Biochemist: The target is an AfsR/SARP family transcriptional regulator from Actinomycetes, possibly just one domain of it.

Target sequence: MEEDGRLRITLLDGFEAVRGKVVVAIPGARLRSLTVRLALAGGRPVQQHVLADAIWAGDPPAGRAHALQALVSRLRRVLGSAGSVEQTAGGYRLGIDPADVDALRFERRAAAGRQCLRAGDPLGAAALLGDATALWGAWPGAEPAVS

Starting minibinder: SAKERREYLRSEFKKIAEQAEKAVKKAKEEREKKKKSKKKGKKDDNEDFIKQFEVALDMLESLRKMRMQLLLEELAEDDDDDDDDDDDDDDDDD

Structural biologist: All structures and binding outcomes here are computed predictions, not measurements.

Biochemist: The first step is D89Y, in the binder's acidic tail, where Asp89 forms a salt bridge with the target's Arg77. What happens?

Structural biologist: It is predicted to be tolerated, and the starting design remains the parent. Tyr89 lies against the target's His66 and Ala70, while the binder's Asp82 loses touch with Gly28 and Ala29. The tail can probably trade one set of contacts for another at little cost.

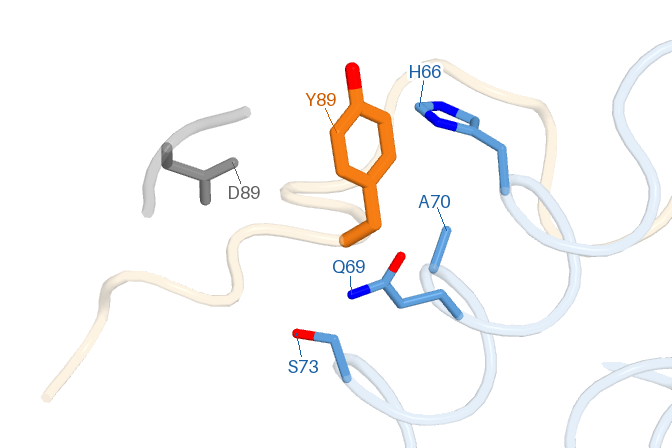
D89Y near the target's His66, Gln69, Ala70 and Ser73, with the old binder overlaid on the new pose, the old side chain gray, the new one orange and target residues blue. Dashes in these pictures mark polar contacts in a single prediction; the discussion ignores those that don't recur across predictions.

Biochemist: What about L63D, in the binder's second helix? Leu63 only grazes the target's Trp136.

Structural biologist: That mutation is predicted to be damaging, and no reliable binding pose emerges. Light as the original contact is, a charged carboxylate may be a poor neighbor for the target's largely nonpolar tryptophan ring.

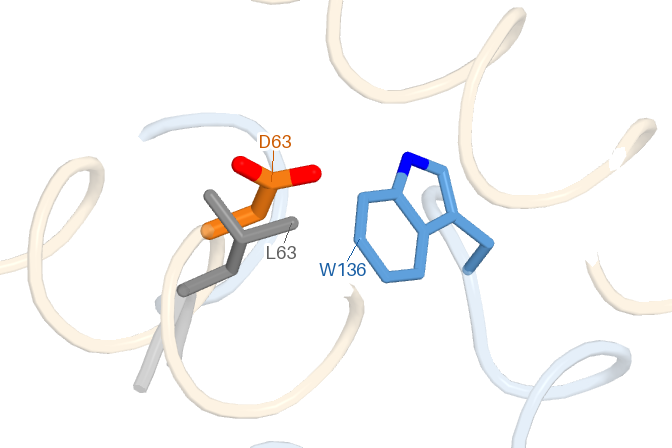
L63D beside the target's Trp136.

Biochemist: Next come R31D and E61R together. Arg31, in the first helix, brushes the target's Leu123, and Glu61, in the second, sits near the like-charged Glu107.

Structural biologist: The pair is predicted to be damaging, leaving the binder's placement uncertain. Reversing the charge near Glu107 looks helpful on paper, but the target's Arg114 is also nearby. With both mutations made at once, neither can be blamed alone.

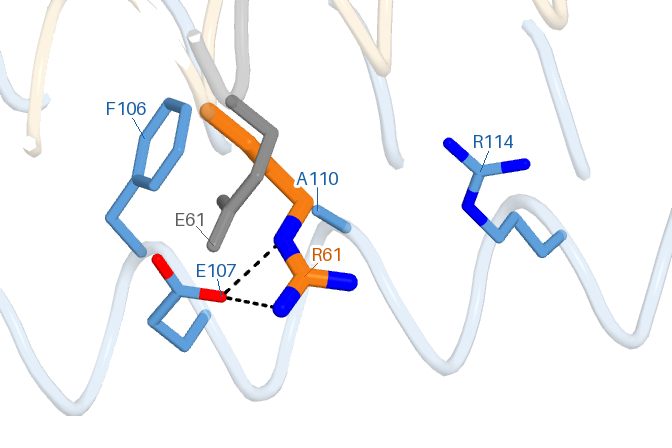
E61R with the target's Phe106, Glu107, Ala110 and Arg114.

Biochemist: And M68W? Met68, on the second helix, nestles among the target's Leu11, Leu12, Leu40 and Ala103.

Structural biologist: A damaging change, the prediction says, again without a trustworthy pose. This hydrophobic pocket accommodates a slim, flexible methionine, and a rigid indole is probably too bulky for it.

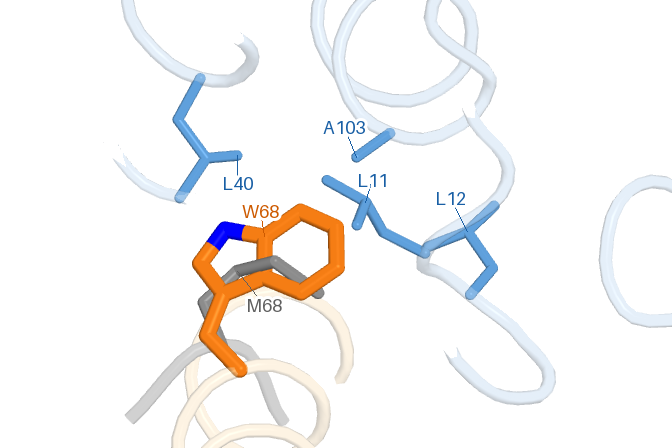
M68W with the target's Leu11, Leu12, Leu40 and Ala103.

Biochemist: F53L lies earlier in that helix, where Phe53 rests on the target's Leu117, Ala125, Ala126 and Leu129. How does it fare?

Structural biologist: It is predicted to be strongly advantageous, and this design becomes the parent. The pose shifts, and Leu53 meets Leu117, Pro122 and Ala126. The binder's Phe49 now reaches Leu123 and its Ile50 reaches Pro122, although Asp82 lets go of Gly28 and Ala29. The smaller side chain plausibly allows this end of the helix to settle more snugly.

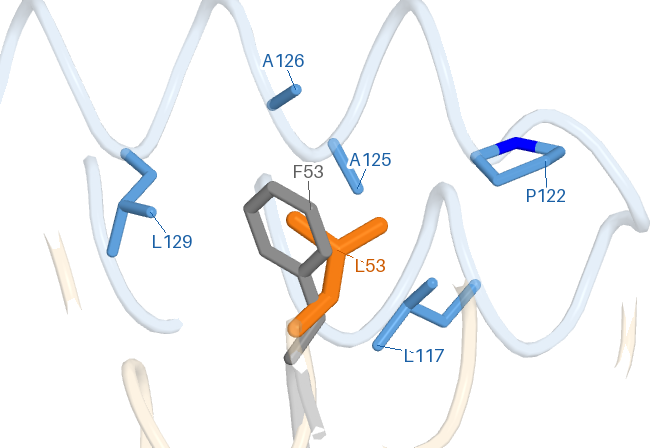
F53L with the target's Leu117, Pro122, Ala125, Ala126 and Leu129.

Biochemist: Now E21Q with L57F. Glu21, in the first helix, leans on the target's Trp139. Leu57, in the second, touches Ala110, Arg114 and Leu129, with a backbone hydrogen bond to Arg114.

Structural biologist: Together they are predicted to be advantageous, so both join Leu53 in the new parent. Gln21 stays on Trp139. Phe57 keeps the leucine's contacts and extends to the target's Gly113, Leu117 and Ala125. The ring may fill space left open by the small glycine and alanines, but the benefit cannot be assigned to either mutation alone.

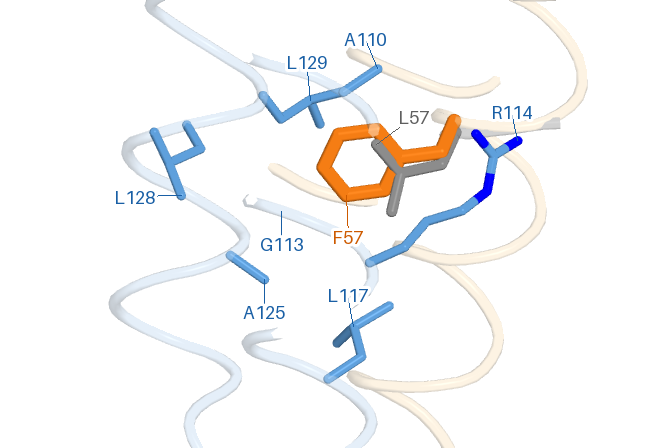
L57F with the target's Ala110, Gly113, Arg114, Leu117, Ala125, Leu128 and Leu129.

Biochemist: What if F57Y is combined with D83A? Phe57 occupies the patch you just described, and Asp83, in the tail, has only a glancing contact with the target's Arg30.

Structural biologist: The combination is predicted to be damaging, so Phe57 and Asp83 stay. Tyr57 retains only Ala110, Arg114 and Leu129, and Ala83 has no lasting partner. The binder shifts, breaking Asp58's salt bridge to the target's Arg114 and pulling Ala56 off Leu129 and Leu60 off Trp139. The added hydroxyl may fit poorly in this nonpolar space, though D83A could contribute.

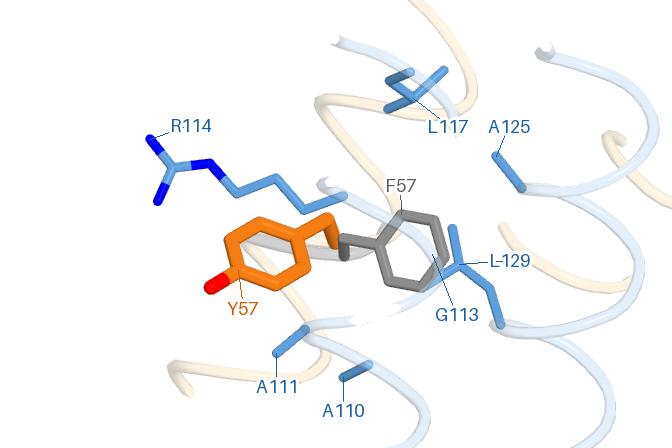
F57Y with the target's Ala110, Ala111, Gly113, Arg114, Leu117, Ala125 and Leu129.

Biochemist: Take R67K. Arg67, on the second helix, hydrogen-bonds to the backbone of the target's Leu11 and Leu12 and lies against Leu12 and Trp136.

Structural biologist: Lysine is predicted to be tolerated, with no gain, so the parent keeps arginine. Lys67 preserves the packing but lacks the hydrogen bonds, and the binder's Asp78 loses its salt bridge to Arg32. A long side chain with a positive tip seems sufficient here.

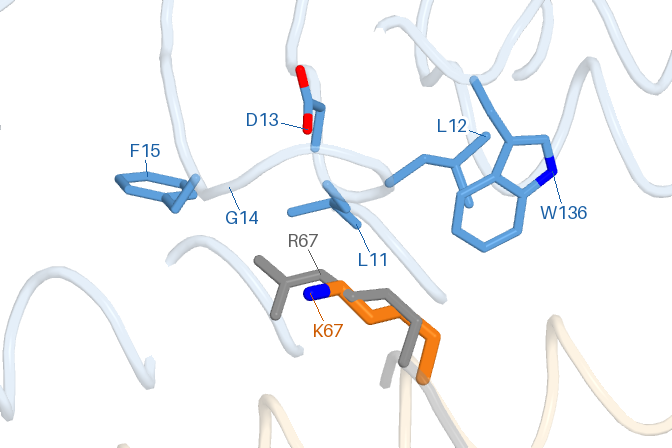
R67K with the target's Leu11, Leu12, Asp13, Gly14, Phe15 and Trp136.

Biochemist: How about A27M and D81V? Ala27, in the first helix, just reaches the target's Leu129, while Asp81, in the tail, hydrogen-bonds to the backbone of Ala29.

Structural biologist: They are predicted to be neutral overall, and neither is kept. Met27 contacts the target's Ala126 and Leu129, whereas Val81 finds no stable partner. Elsewhere, the binder's Phe13 picks up Trp136 and Leu75 picks up Val36, but Phe57 leaves Leu117 and Leu63 leaves Pro140. These changes may cancel, or each may matter little.

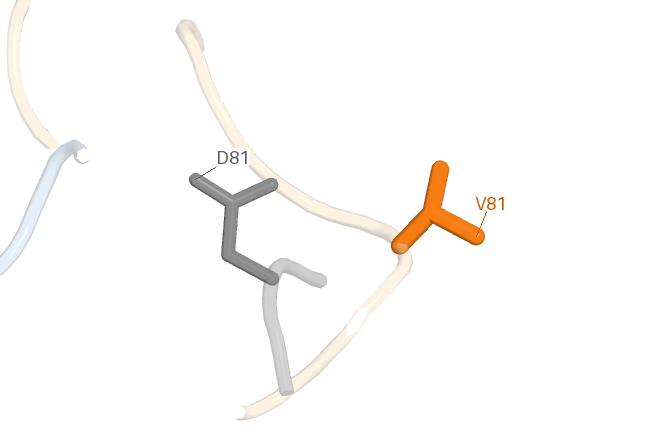
D81V with the old binder overlaid on the new pose and no target residue near enough to draw.

Biochemist: Then M68Q. In this parent, Met68 touches the target's Leu11 and Leu40.

Structural biologist: Glutamine is predicted to be damaging. It holds on to Leu40 alone, and the binder's Leu71 and Leu63 lose Val36 and Pro140, respectively. Glutamine is close to methionine in size but polar. Together with the tryptophan result, this suggests that the pocket needs both moderate size and nonpolar character.

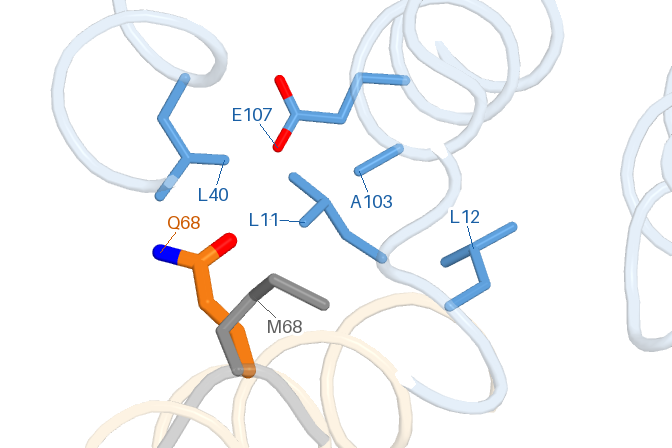
M68Q with the target's Leu11, Leu12, Leu40, Ala103 and Glu107.

Biochemist: What does L63G do? Leu63 now sits against the target's Trp136 and Pro140.

Structural biologist: It is predicted to be severely damaging. Gly63 scarcely reaches Trp136, and the pose moves. In the binder's first helix, Phe13 and Ala17 lose Pro140 and Ala20 loses Trp139, despite new contacts from Phe13 to Trp136, Arg31 to Leu123 and, in the second helix, Leu75 to Val36. Like aspartate, glycine removes a hydrophobic side chain and is less favorable in a helix, so both packing and folding may suffer.

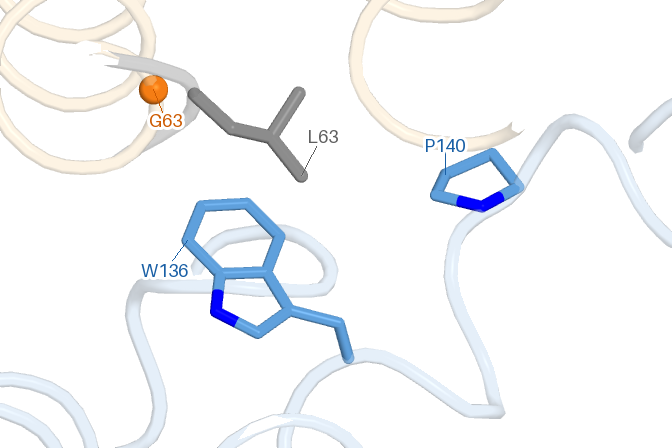
L63G with the target's Trp136 and Pro140.

Biochemist: Back in the tail there is D89G. Asp89 has no persistent target contact in this parent.

Structural biologist: This one is predicted to be tolerated and is not carried forward. Gly89 skims the target's His66 and Ala70. The binder's Glu54 gains Leu117 and Leu75 gains Val36, while Leu63 loses Pro140. Since tyrosine is also accepted, position 89 probably contributes little.

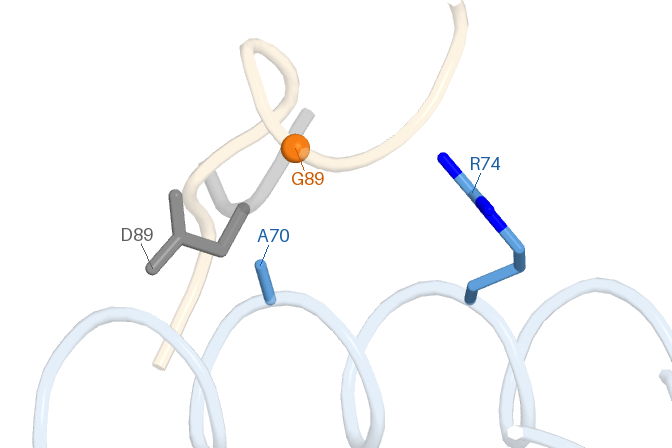
D89G near the target's Ala70 and Arg74, with the old binder overlaid on the new pose.

Biochemist: And D81E, which lengthens the side chain that bonds to the backbone of the target's Ala29?

Structural biologist: It is predicted to be neutral, leaving the parent as it is. Glu81 makes no regular target contact, so that hydrogen bond looks dispensable. The binder's Phe13 gains Trp136 and Leu75 gains Val36, while Leu63 loses Pro140 and Asp78 loses Arg32, all without a clear net effect.

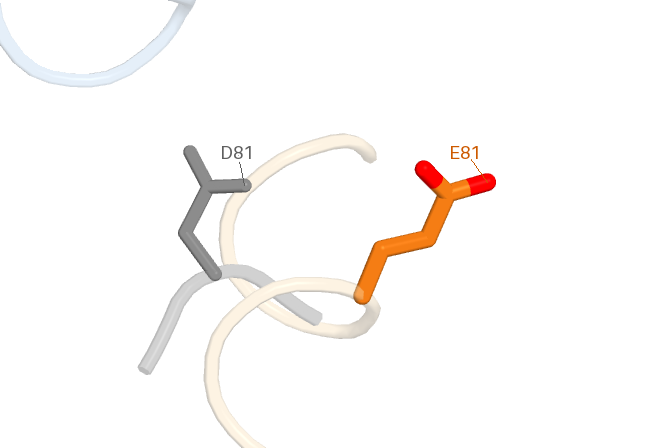
D81E with the old binder overlaid on the new pose and no target residue within drawing range.

Biochemist: D88N removes a charge from the tail, at a residue with no consistent target partner. Does that matter?

Structural biologist: Asparagine is predicted to be tolerated, but the parent retains Asp88. Asn88 is equally unattached. The binder's Leu63 again slips off Pro140, and losing that contact in several neutral steps suggests it is not essential.

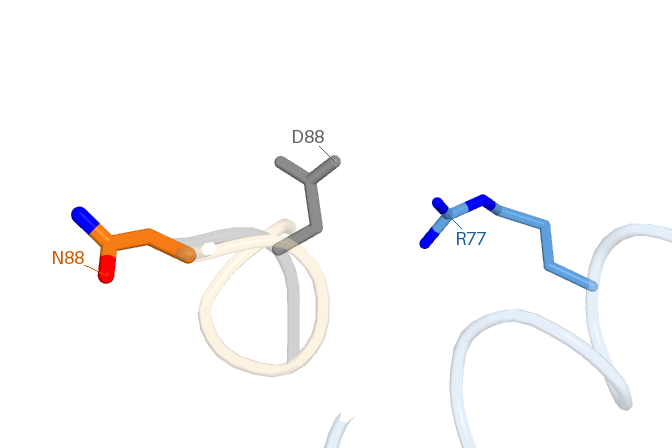
D88N near the target's Arg77.

Biochemist: Consider L72F, toward the end of the second helix. Leu72 rests on the target's Arg37.

Structural biologist: Phenylalanine is predicted to be advantageous, giving a new parent. Phe72 keeps Arg37 and adds the target's Val36 and Leu40, so the broader ring probably covers this hydrophobic surface better. The binder's Phe13 also gains Trp136, although Leu71 gives up Val36, and Ala17 and Leu63 give up Pro140.

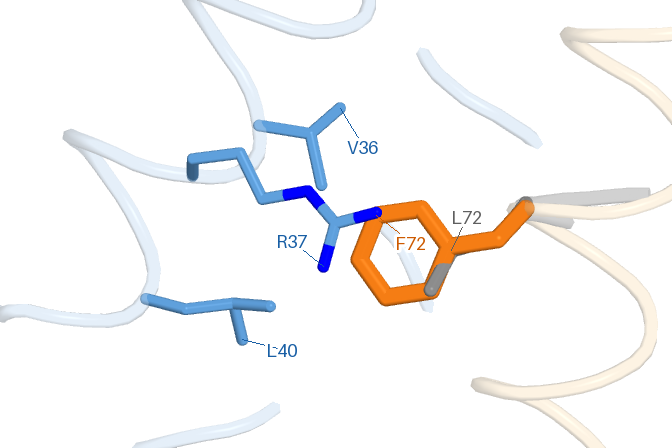
L72F with the target's Val36, Arg37 and Leu40.

Biochemist: What about A17G, in the first helix? Ala17 makes only faint contact with the target's Trp139 and Pro140.

Structural biologist: The mutation is predicted to be tolerated and is not adopted. Gly17 forms a backbone hydrogen bond to Trp139, and the binder's Glu18, Phe49 and Leu63 gain Gly141, Ala126 and Pro140, respectively. The contacts alone do not explain why no benefit follows.

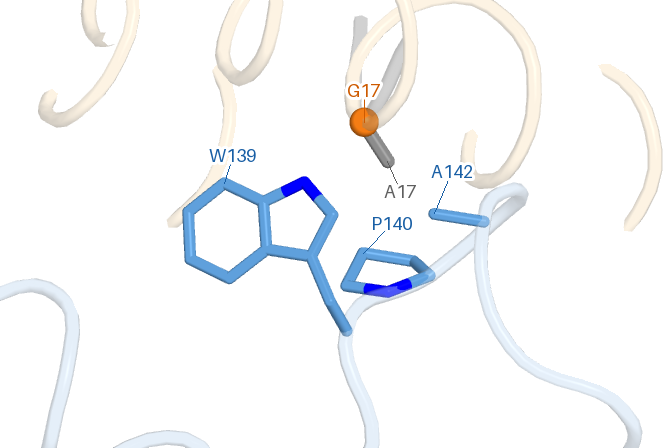
A17G with the target's Trp139, Pro140 and Ala142.

Biochemist: Which design comes out best overall?

Structural biologist: The one carrying E21Q, F53L, L57F and L72F. It is predicted to bind far better than the starting design, with a confidently modelled interface.

Final sequence: SAKERREYLRSEFKKIAEQAQKAVKKAKEEREKKKKSKKKGKKDDNEDFIKQLEVAFDMLESLRKMRMQLLFEELAEDDDDDDDDDDDDDDDDD

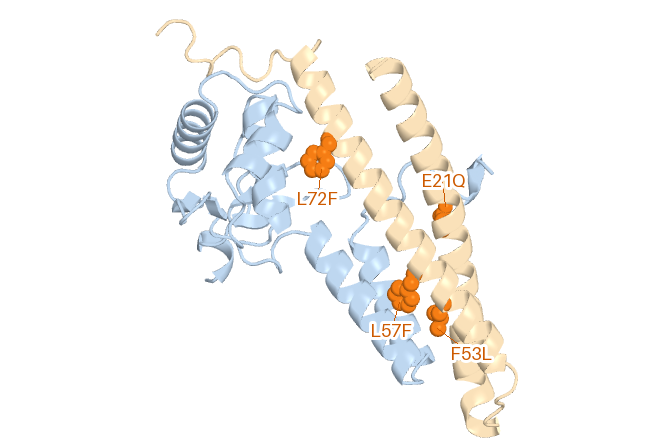
The whole final complex, with the target pale blue, the binder pale orange and side chains that differ from the start as orange spheres.

Biochemist: So what does this target want from a binder?

Structural biologist: The predictions favor a hydrophobic helical face with side chains sized to each site. The binder's second helix carries most of the interface. Phe49, Ile50 and Leu53 cover the target's surface around Leu117 and Pro122, with leucine preferred to phenylalanine at 53. Phe57 spans the patch from Ala110 to Leu129, though its benefit is seen only alongside Gln21. Leu60 and Leu63 provide nonpolar contact around the target's Trp139 and Trp136, Met68 supplies a slim hydrophobic chain against Leu40, and an aromatic ring at 72 covers Val36, Arg37 and Leu40.

The first helix adds support, with the binder's Phe13 on Trp136 and Pro140, and Ala20, Gln21 and Val24 on Trp139. The binder's Asp58 and Arg64 pair with the target's Arg114 and Glu107, and position 67 accepts arginine or lysine.

The predictions argue against aspartate or glycine at 63 and against tryptophan or glutamine at 68. They also disfavor F57Y with D83A and R31D with E61R, each known only as a pair. Mutations at tail positions 81, 88 and 89 offer no predicted gain, so the more promising place to work is the fit of the second helix.